# What a Nanobody Needs to Hold a FeoA-like Domain

Our target is the ferrous iron transporter FeoA-like domain-containing protein, from Bacteria.

Target sequence: MVSLVEIKVGQRVEILDFIDSTVSRFFSCFGIEKGQQITCIAKPGPVIIQRNQQEIAVGRDLSKQIYVKVI

Starting nanobody, numbered straight along the chain: QVQLQESGGGLVQTGGSLRLSCKASGRTSSINYMAWSRQAPGKQREFVASIRRSDGRTYYSGSVKGRFTVSRDNAKETVYLQMNDLKPEDSAVYYCAASRYLIIGDYNGGGVYWGRGTQVTVSS

The two are predicted to dock like this:
Amino acid sequence: MVSLVEIKVGQRVEILDFIDSTVSRFFSCFGIEKGQQITCIAKPGPVIIQRNQQEIAVGRDLSKQIYVKVI
Amino acid sequence: QVQLQESGGGLVQTGGSLRLSCKASGRTSSINYMAWSRQAPGKQREFVASIRRSDGRTYYSGSVKGRFTVSRDNAKETVYLQMNDLKPEDSAVYYCAASRYLIIGDYNGGGVYWGRGTQVTVSS
């Protein structure tokens, strides 16, 4: 289990957990929840993830607060 | 480049309403999202609302959901933020953003354009 900030471009991951419930509720506003699979498509500073057809820039500090597993 | 011009800020009493506007000009073909963020003194800039250019899908922070509405006028390249039931906690400088990505968190790198901001002050 690693944080989102640690994944490499091209890796597909599954969201396992968040650091706390406040962070979980924040991400839920954007439809980002446990069990979802996402792909890192770029890391120009933030981690750019793709979920379906949506490209989302997750800031570096916020990316440390999401726990994932590489799949 | 993309230029953003916010307007509509001001002083309003608690419970009141205000409508912000943000007009985008320049090379907008790569812009997929228009968004509002805000920054109160001594606090980090926080996400408020966003609208996807292609289909108008909206996203809201939990603190404003149900009270604020983001909308667009594609003919005018303008996005709006209707703010209802305003509270003193909503006082901040409101910034418009235009970007390729849905921005969630701090991001000031390439592919994001920010306006100068417009002050909203909610008095009790």

Every structure and every ranking in this talk is computed; nothing here has been measured at the bench.

## Trial 1: Y59R

We begin in CDR2 of the binder, replacing Tyr59 with arginine. Y59R ranks lower than the starting design, so the baseline stays as it is.

In the baseline, binder Tyr59 does two jobs: its ring packs against Phe30, on a target helix, and it hydrogen-bonds to Gln54, on a target strand. For Arg59 the model offers no placement we can rely on. A plausible reason is that a charged, non-aromatic chain is a poor replacement for a ring resting on phenylalanine.

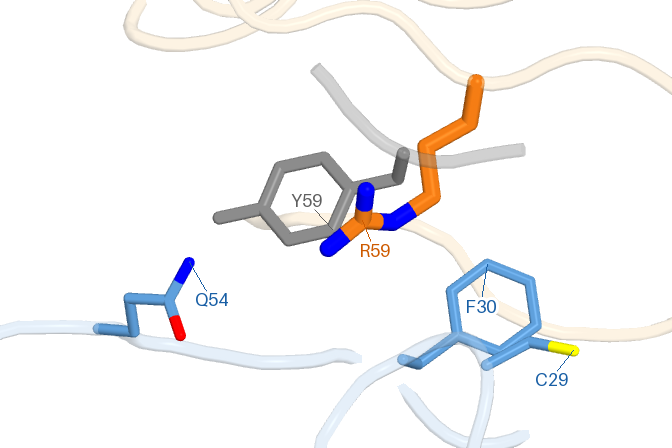
Close-up of Y59R, with the old side chain in gray, the new one in orange and target residues Cys29, Phe30 and Gln54 in blue. These views use one predicted model apiece and draw its polar contacts as dashes; the text goes by what most predictions agree on, which may be fewer bonds.

## Trial 2: I103V/G110L

Now to CDR3, with two substitutions together: I103V trims a hydrophobic side chain, and G110L adds one where glycine has none. The pair ranks lower, and neither change is kept.

Beforehand, Ile103 only grazes target Ala57, and Gly110 has no lasting contact with the target. The new pose is too uncertain to show what Val103 or Leu110 would do. The contacts therefore don't explain the drop, and we can't tell which substitution is responsible.

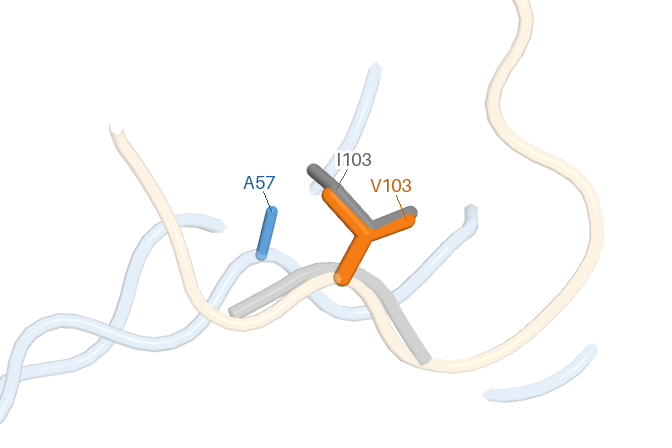
Close-up of I103V, with target residue Ala57 drawn.

## Trial 3: Y101R

Still in CDR3, Tyr101 becomes arginine. This one ranks far higher, and Y101R joins the baseline.

Tyr101 packs on the target's Ile48, Glu55 and Ala57, all on strands. Arg101 keeps the packing on Ile48 and Glu55, gives up Ala57, and adds a salt bridge with Glu55. Elsewhere, binder Ile104 loses its packing on Val58. The likely gain is charge: a positive side chain now faces the negative Glu55, which the neighboring binder residue Arg100 already engages in the starting design. In the model, that appears to outweigh the lost packing.

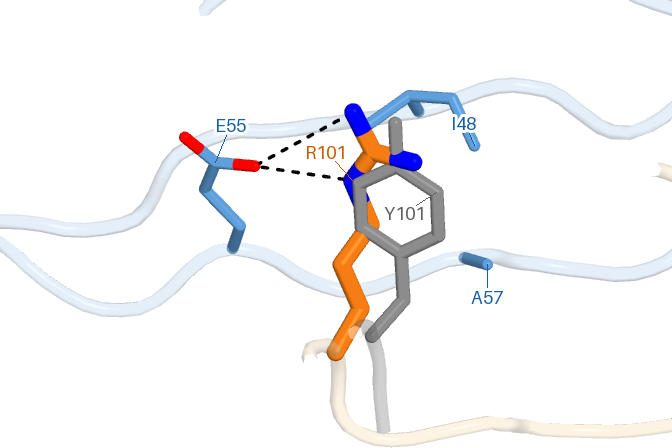
Close-up of Y101R, with target residues Ile48, Glu55 and Ala57 drawn.

## Trial 4: Y33H

We move to CDR1, where Tyr33 is changed to histidine. Y33H ranks far lower, and the baseline holds.

Tyr33 hydrogen-bonds to target Gln54, the same residue that Tyr59 reaches from CDR2. Histidine is also polar and aromatic, but it is smaller, and the model can't settle on where it goes. Perhaps the shorter side chain serves Gln54 less well; without a dependable pose, that remains a guess.

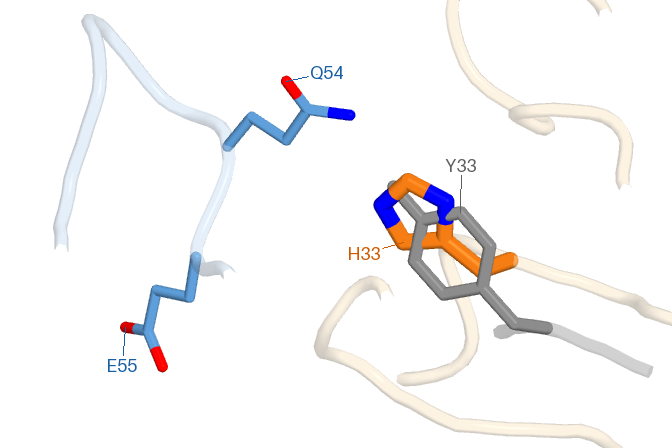
Close-up of Y33H, with target residues Gln54 and Glu55 drawn.

## Trial 5: D106H/G110L

Two CDR3 substitutions arrive together: D106H swaps an acidic side chain for histidine, and G110L places leucine at position 110 once more. The combination ranks higher, and both changes enter the baseline.

At position 106 little seems to happen, since aspartate and histidine alike make only slight contact with target Gly59. Position 110 changes more visibly: Gly110 had no steady partner, whereas Leu110 packs on Pro44 and Pro46, in a target loop. Greasy leucine against two prolines is a sensible source of the gain, but the substitutions were never separated, so D106H may contribute too.

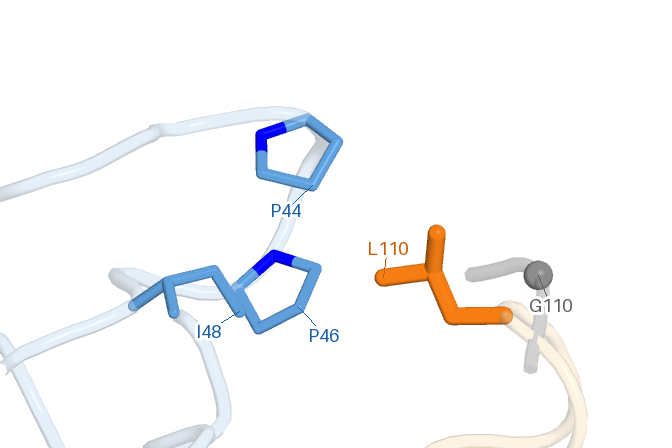
Close-up of G110L, with target residues Pro44, Pro46 and Ile48 drawn.

## Trial 6: Y33I/Y59R

Here both tyrosines that reach Gln54 are replaced, Tyr33 by isoleucine and Tyr59 by arginine. The double substitution ranks far lower, and the baseline is unchanged.

Tyr33 and Tyr59 each hydrogen-bond to target Gln54, and Tyr59 also packs on Phe30. Neither replacement is placed with confidence. Isoleucine's side chain can't hydrogen-bond at all, which may hurt beside a polar glutamine. Y59R also ranked lower alone, on an earlier baseline, so the blame can't be divided here.

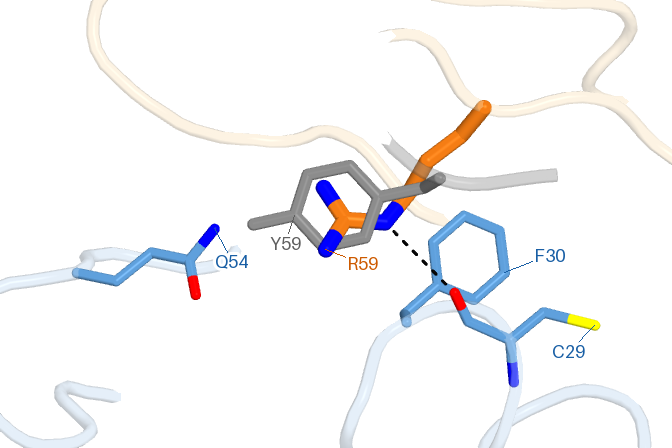
Close-up of Y59R, with target residues Cys29, Phe30 and Gln54 drawn.

## Trial 7: R101L/I104S

This CDR3 pair makes Arg101 a leucine and Ile104 a serine. It ranks far lower and is set aside.

Arg101 brings its salt bridge with Glu55 and its packing on Ile48. Ile104 sits among the target's Phe26, Phe27, Phe30 and Ile56, while its backbone hydrogen-bonds with the backbones of Ala57 and Gly59. The variant has no trustworthy pose of its own. Still, leucine removes a charge facing Glu55, and serine puts a small polar group where a hydrophobic one sat. Either could be costly, and the trial doesn't say which matters more.

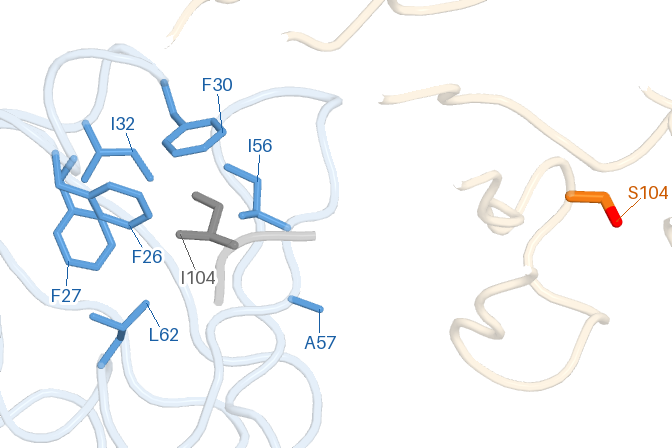
Close-up of I104S, the variant laid onto the earlier design's pose, with target residues Phe26, Phe27, Phe30, Ile32, Ile56, Ala57 and Leu62 drawn.

## Trial 8: I104L

What if position 104 stays hydrophobic? I104L exchanges isoleucine for its isomer, leucine. It ranks far lower all the same, and Ile104 remains.

The baseline contacts are those we just met: three phenylalanines and Ile56 around the side chain, with backbone hydrogen bonds to Ala57 and Gly59. Leu104 gets no settled position in the model. Since the two side chains match in size and greasiness, the difference probably lies in their shape, with isoleucine's branching suiting this pocket better.

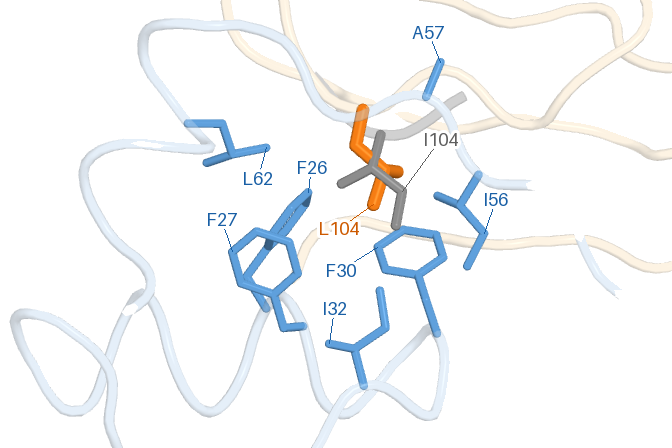
Close-up of I104L, with target residues Phe26, Phe27, Phe30, Ile32, Ile56, Ala57 and Leu62 drawn.

## Trial 9: L102I

The reverse exchange comes two residues earlier: L102I turns a leucine into isoleucine. It too ranks far lower, leaving the baseline alone.

Leu102 packs on target Phe30 and Ile56, and its backbone hydrogen-bonds with those of Glu55 and Ala57. The model is unsure where Ile102 would sit. Once again hydrophobic character is preserved and only the branching moves, so side-chain shape is the natural suspect.

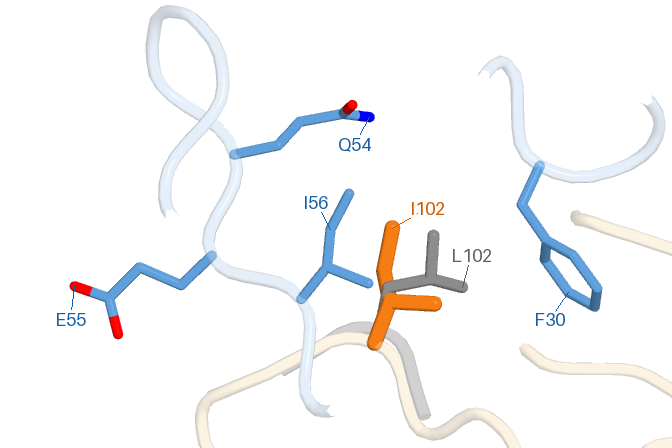
Close-up of L102I, with target residues Phe30, Gln54, Glu55 and Ile56 drawn.

## Trial 10: R101W

Back to position 101, where tryptophan replaces arginine. R101W ranks far lower, and Arg101 stays.

Arg101 packs on Ile48 and Glu55 and forms the salt bridge with Glu55. Tryptophan offers a large aromatic surface but no positive charge, so that salt bridge is impossible. This may well explain the fall, although the model gives no firm pose for Trp101.

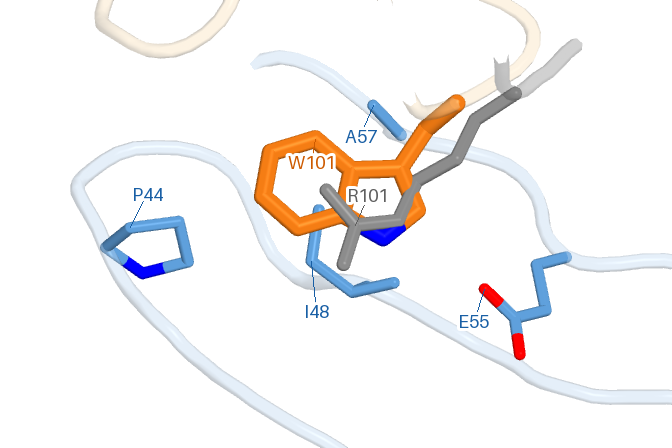
Close-up of R101W, with target residues Pro44, Ile48, Glu55 and Ala57 drawn.

## Trial 11: R101Y

R101Y restores the starting design's tyrosine, now alongside His106 and Leu110. It ranks far lower, so the arginine is retained.

This time the contacts are clear. Tyr101 packs on Ile48, Glu55 and Ala57, just as it did at the start, but the salt bridge with Glu55 is gone. Binder Leu110 also loses its packing on Pro44. More packing at position 101 doesn't compensate, which again suggests that charge opposite Glu55 counts for a great deal.

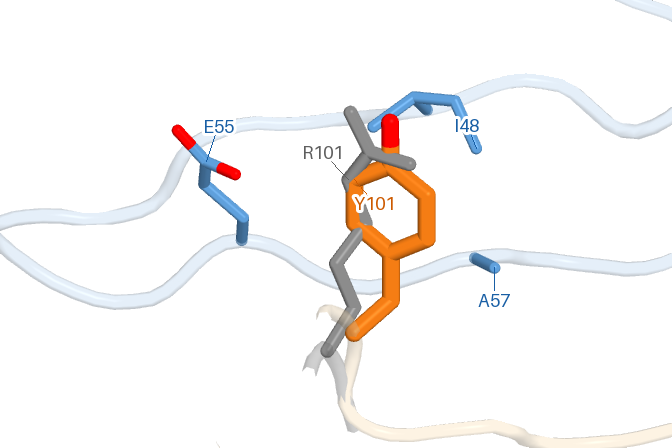
Close-up of R101Y, with target residues Ile48, Glu55 and Ala57 drawn.

## Trial 12: R101Y/I103V

The same tyrosine returns with a partner, I103V. Together they rank far lower, and neither is adopted.

Tyr101 repeats its previous contacts, without the salt bridge, and Leu110 again lets go of Pro44. At position 103, isoleucine lightly touches Phe30 and Ala57; the smaller valine touches only Ala57. R101Y alone already ranked far lower, so I103V evidently doesn't rescue it. Whether valine does harm of its own is left open.

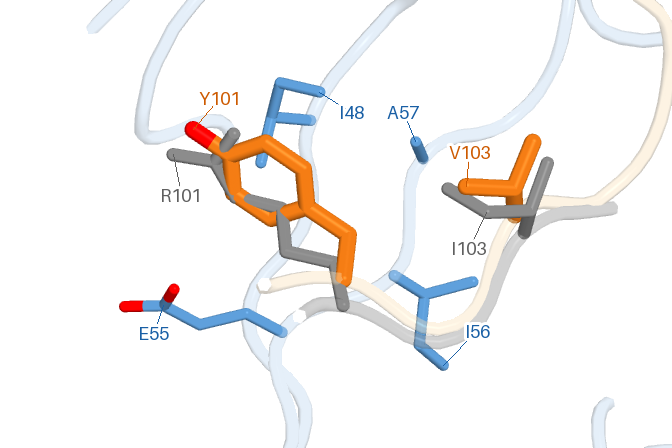
Close-up of R101Y/I103V, with target residues Ile48, Glu55, Ile56 and Ala57 drawn.

## Trial 13: Y107F

Further along CDR3, Y107F removes a single hydroxyl group. It ranks higher, and Phe107 becomes part of the baseline.

Tyr107 packs on target Pro46 alone. Phe107 keeps that contact and adds Ala57 and Gly59. The less polar ring seems to suit this largely nonpolar patch, and the tyrosine had no hydrogen bond to the target here to lose.

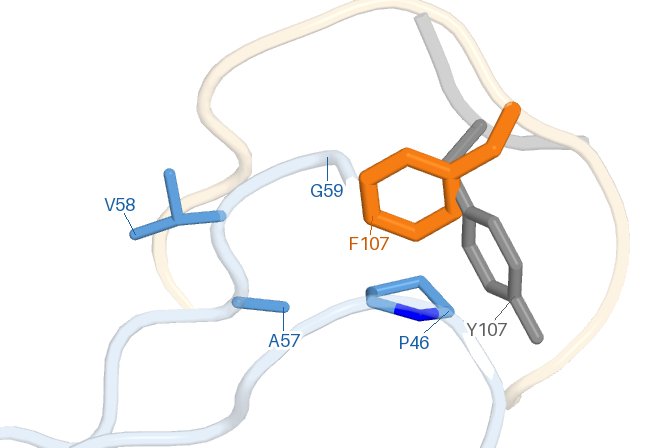
Close-up of Y107F, with target residues Pro46, Ala57, Val58 and Gly59 drawn.

## Trial 14: Y33T/R52H

One substitution in CDR1 and one in CDR2: Tyr33 becomes threonine, and Arg52 becomes histidine. The pair ranks far lower, and the baseline carries on.

Tyr33 supplies a hydrogen bond to Gln54, while Arg52 only brushes the same target residue. No reliable pose emerges for either newcomer. Threonine keeps a hydroxyl but loses the ring and much of the reach, which could matter; R52H was not tried alone, so its share is unknown.

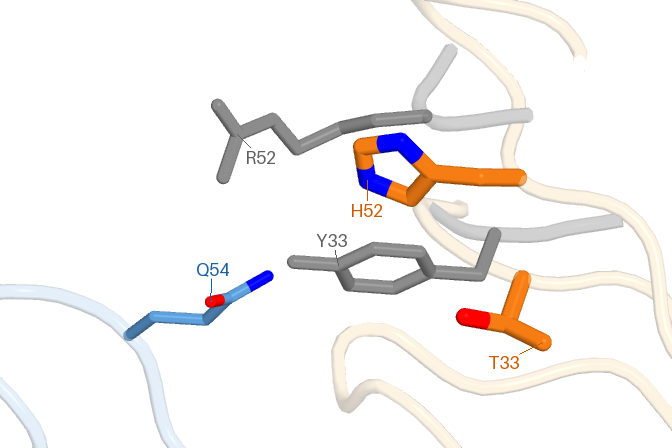
Close-up of Y33T/R52H, with target residue Gln54 drawn.

## Trial 15: R101K

R101K tests position 101 with its positive charge preserved. Even so, it ranks far lower, and arginine keeps its place.

Arg101 combines packing on Ile48 and Glu55 with the salt bridge. Lysine could in principle pair with Glu55, yet the model finds no convincing position for it. Charge alone, then, appears insufficient; arginine's broader, flat charged group may be better at packing and pairing together.

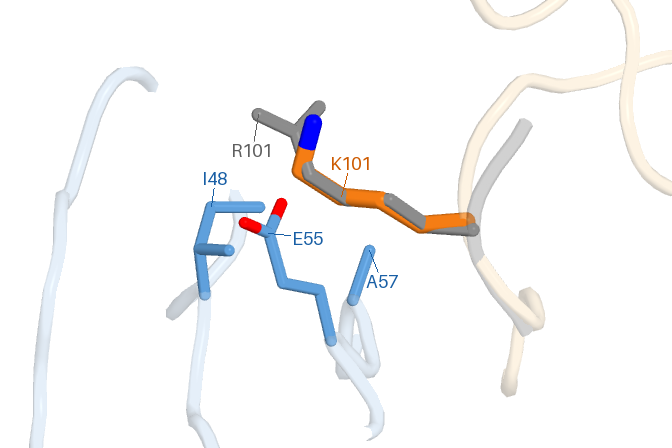
Close-up of R101K, with target residues Ile48, Glu55 and Ala57 drawn.

## Trial 16: Y59W

We return to CDR2 with a bigger aromatic, tryptophan in place of Tyr59. Y59W ranks far lower and goes no further.

Trp59 still packs on target Phe30, but the hydrogen bond to Gln54 disappears. With the aromatic contact intact, the missing polar link is the likeliest explanation.

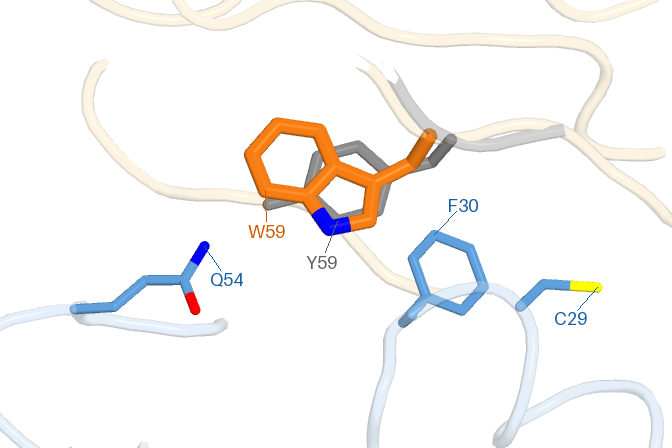
Close-up of Y59W, with target residues Cys29, Phe30 and Gln54 drawn.

## Trial 17: Y59L

At the same position, Y59L gives up the ring but stays hydrophobic. It ranks far lower, and Tyr59 survives.

Like tryptophan, Leu59 packs on Phe30 and makes no hydrogen bond to Gln54. Grease against Phe30 seems not to be enough without that bond.

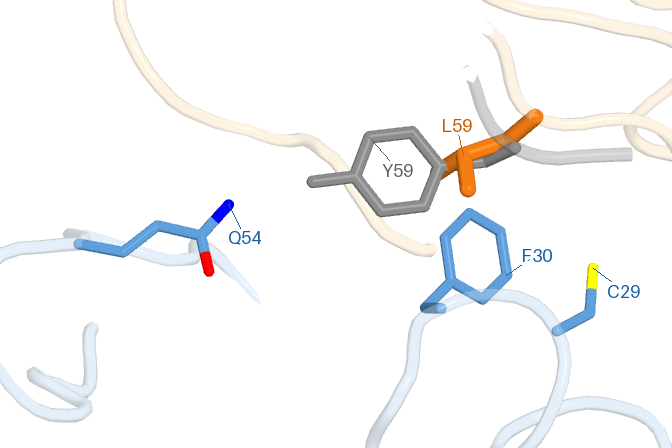
Close-up of Y59L, with target residues Cys29, Phe30 and Gln54 drawn.

## The best design, and what this target wants

The overall best is the baseline left by Y107F. It carries Y101R, D106H, G110L and Y107F, and ranks far higher than the starting design, with a confidently predicted interface.

Final nanobody sequence: QVQLQESGGGLVQTGGSLRLSCKASGRTSSINYMAWSRQAPGKQREFVASIRRSDGRTYYSGSVKGRFTVSRDNAKETVYLQMNDLKPEDSAVYYCAASRRLIIGHFNGLGVYWGRGTQVTVSS

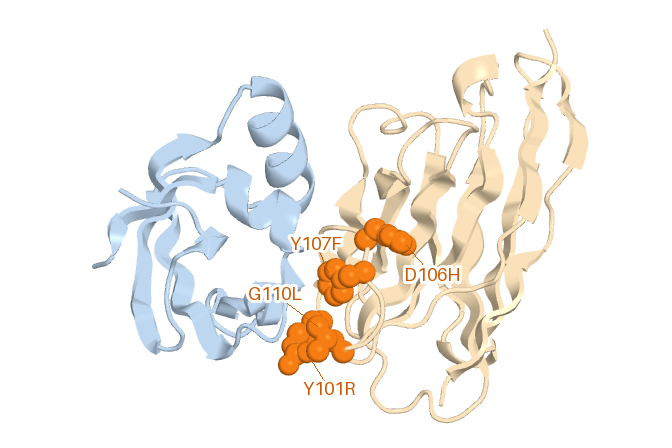
The whole final complex, with the target in pale blue, the binder in pale orange and the side chains that differ from the start as orange spheres.

The predictions favor a CDR3 that does most of the work. At its center, they favor Leu102 and Ile104 exactly as they are, packed against the target's Phe30 and Ile56, with Ile104 also reaching Phe26 and Phe27. Swapping either for its isomer ranks far lower, so being hydrophobic is not sufficient.

Glu55 calls for positive charge. Arg100 pairs with it throughout, though position 100 was never varied. At position 101, arginine outranks tyrosine, tryptophan and lysine, and leucine fares badly in a paired trial. The advice is to keep arginine there, rather than trade it for a bigger ring or assume that any positive charge will do.

Gln54 calls for tyrosines. At position 59, the predictions favor a side chain that both packs on Phe30 and hydrogen-bonds to Gln54; arginine, tryptophan and leucine all rank lower. At position 33, histidine ranks far lower alone, while isoleucine and threonine were tested only in company.

Around Pro44, Pro46 and Gly59, nonpolar side chains look welcome. Phe107 is supported by its own trial. Leu110 is more tentative: it ranks higher beside D106H but lower beside I103V, on an earlier baseline.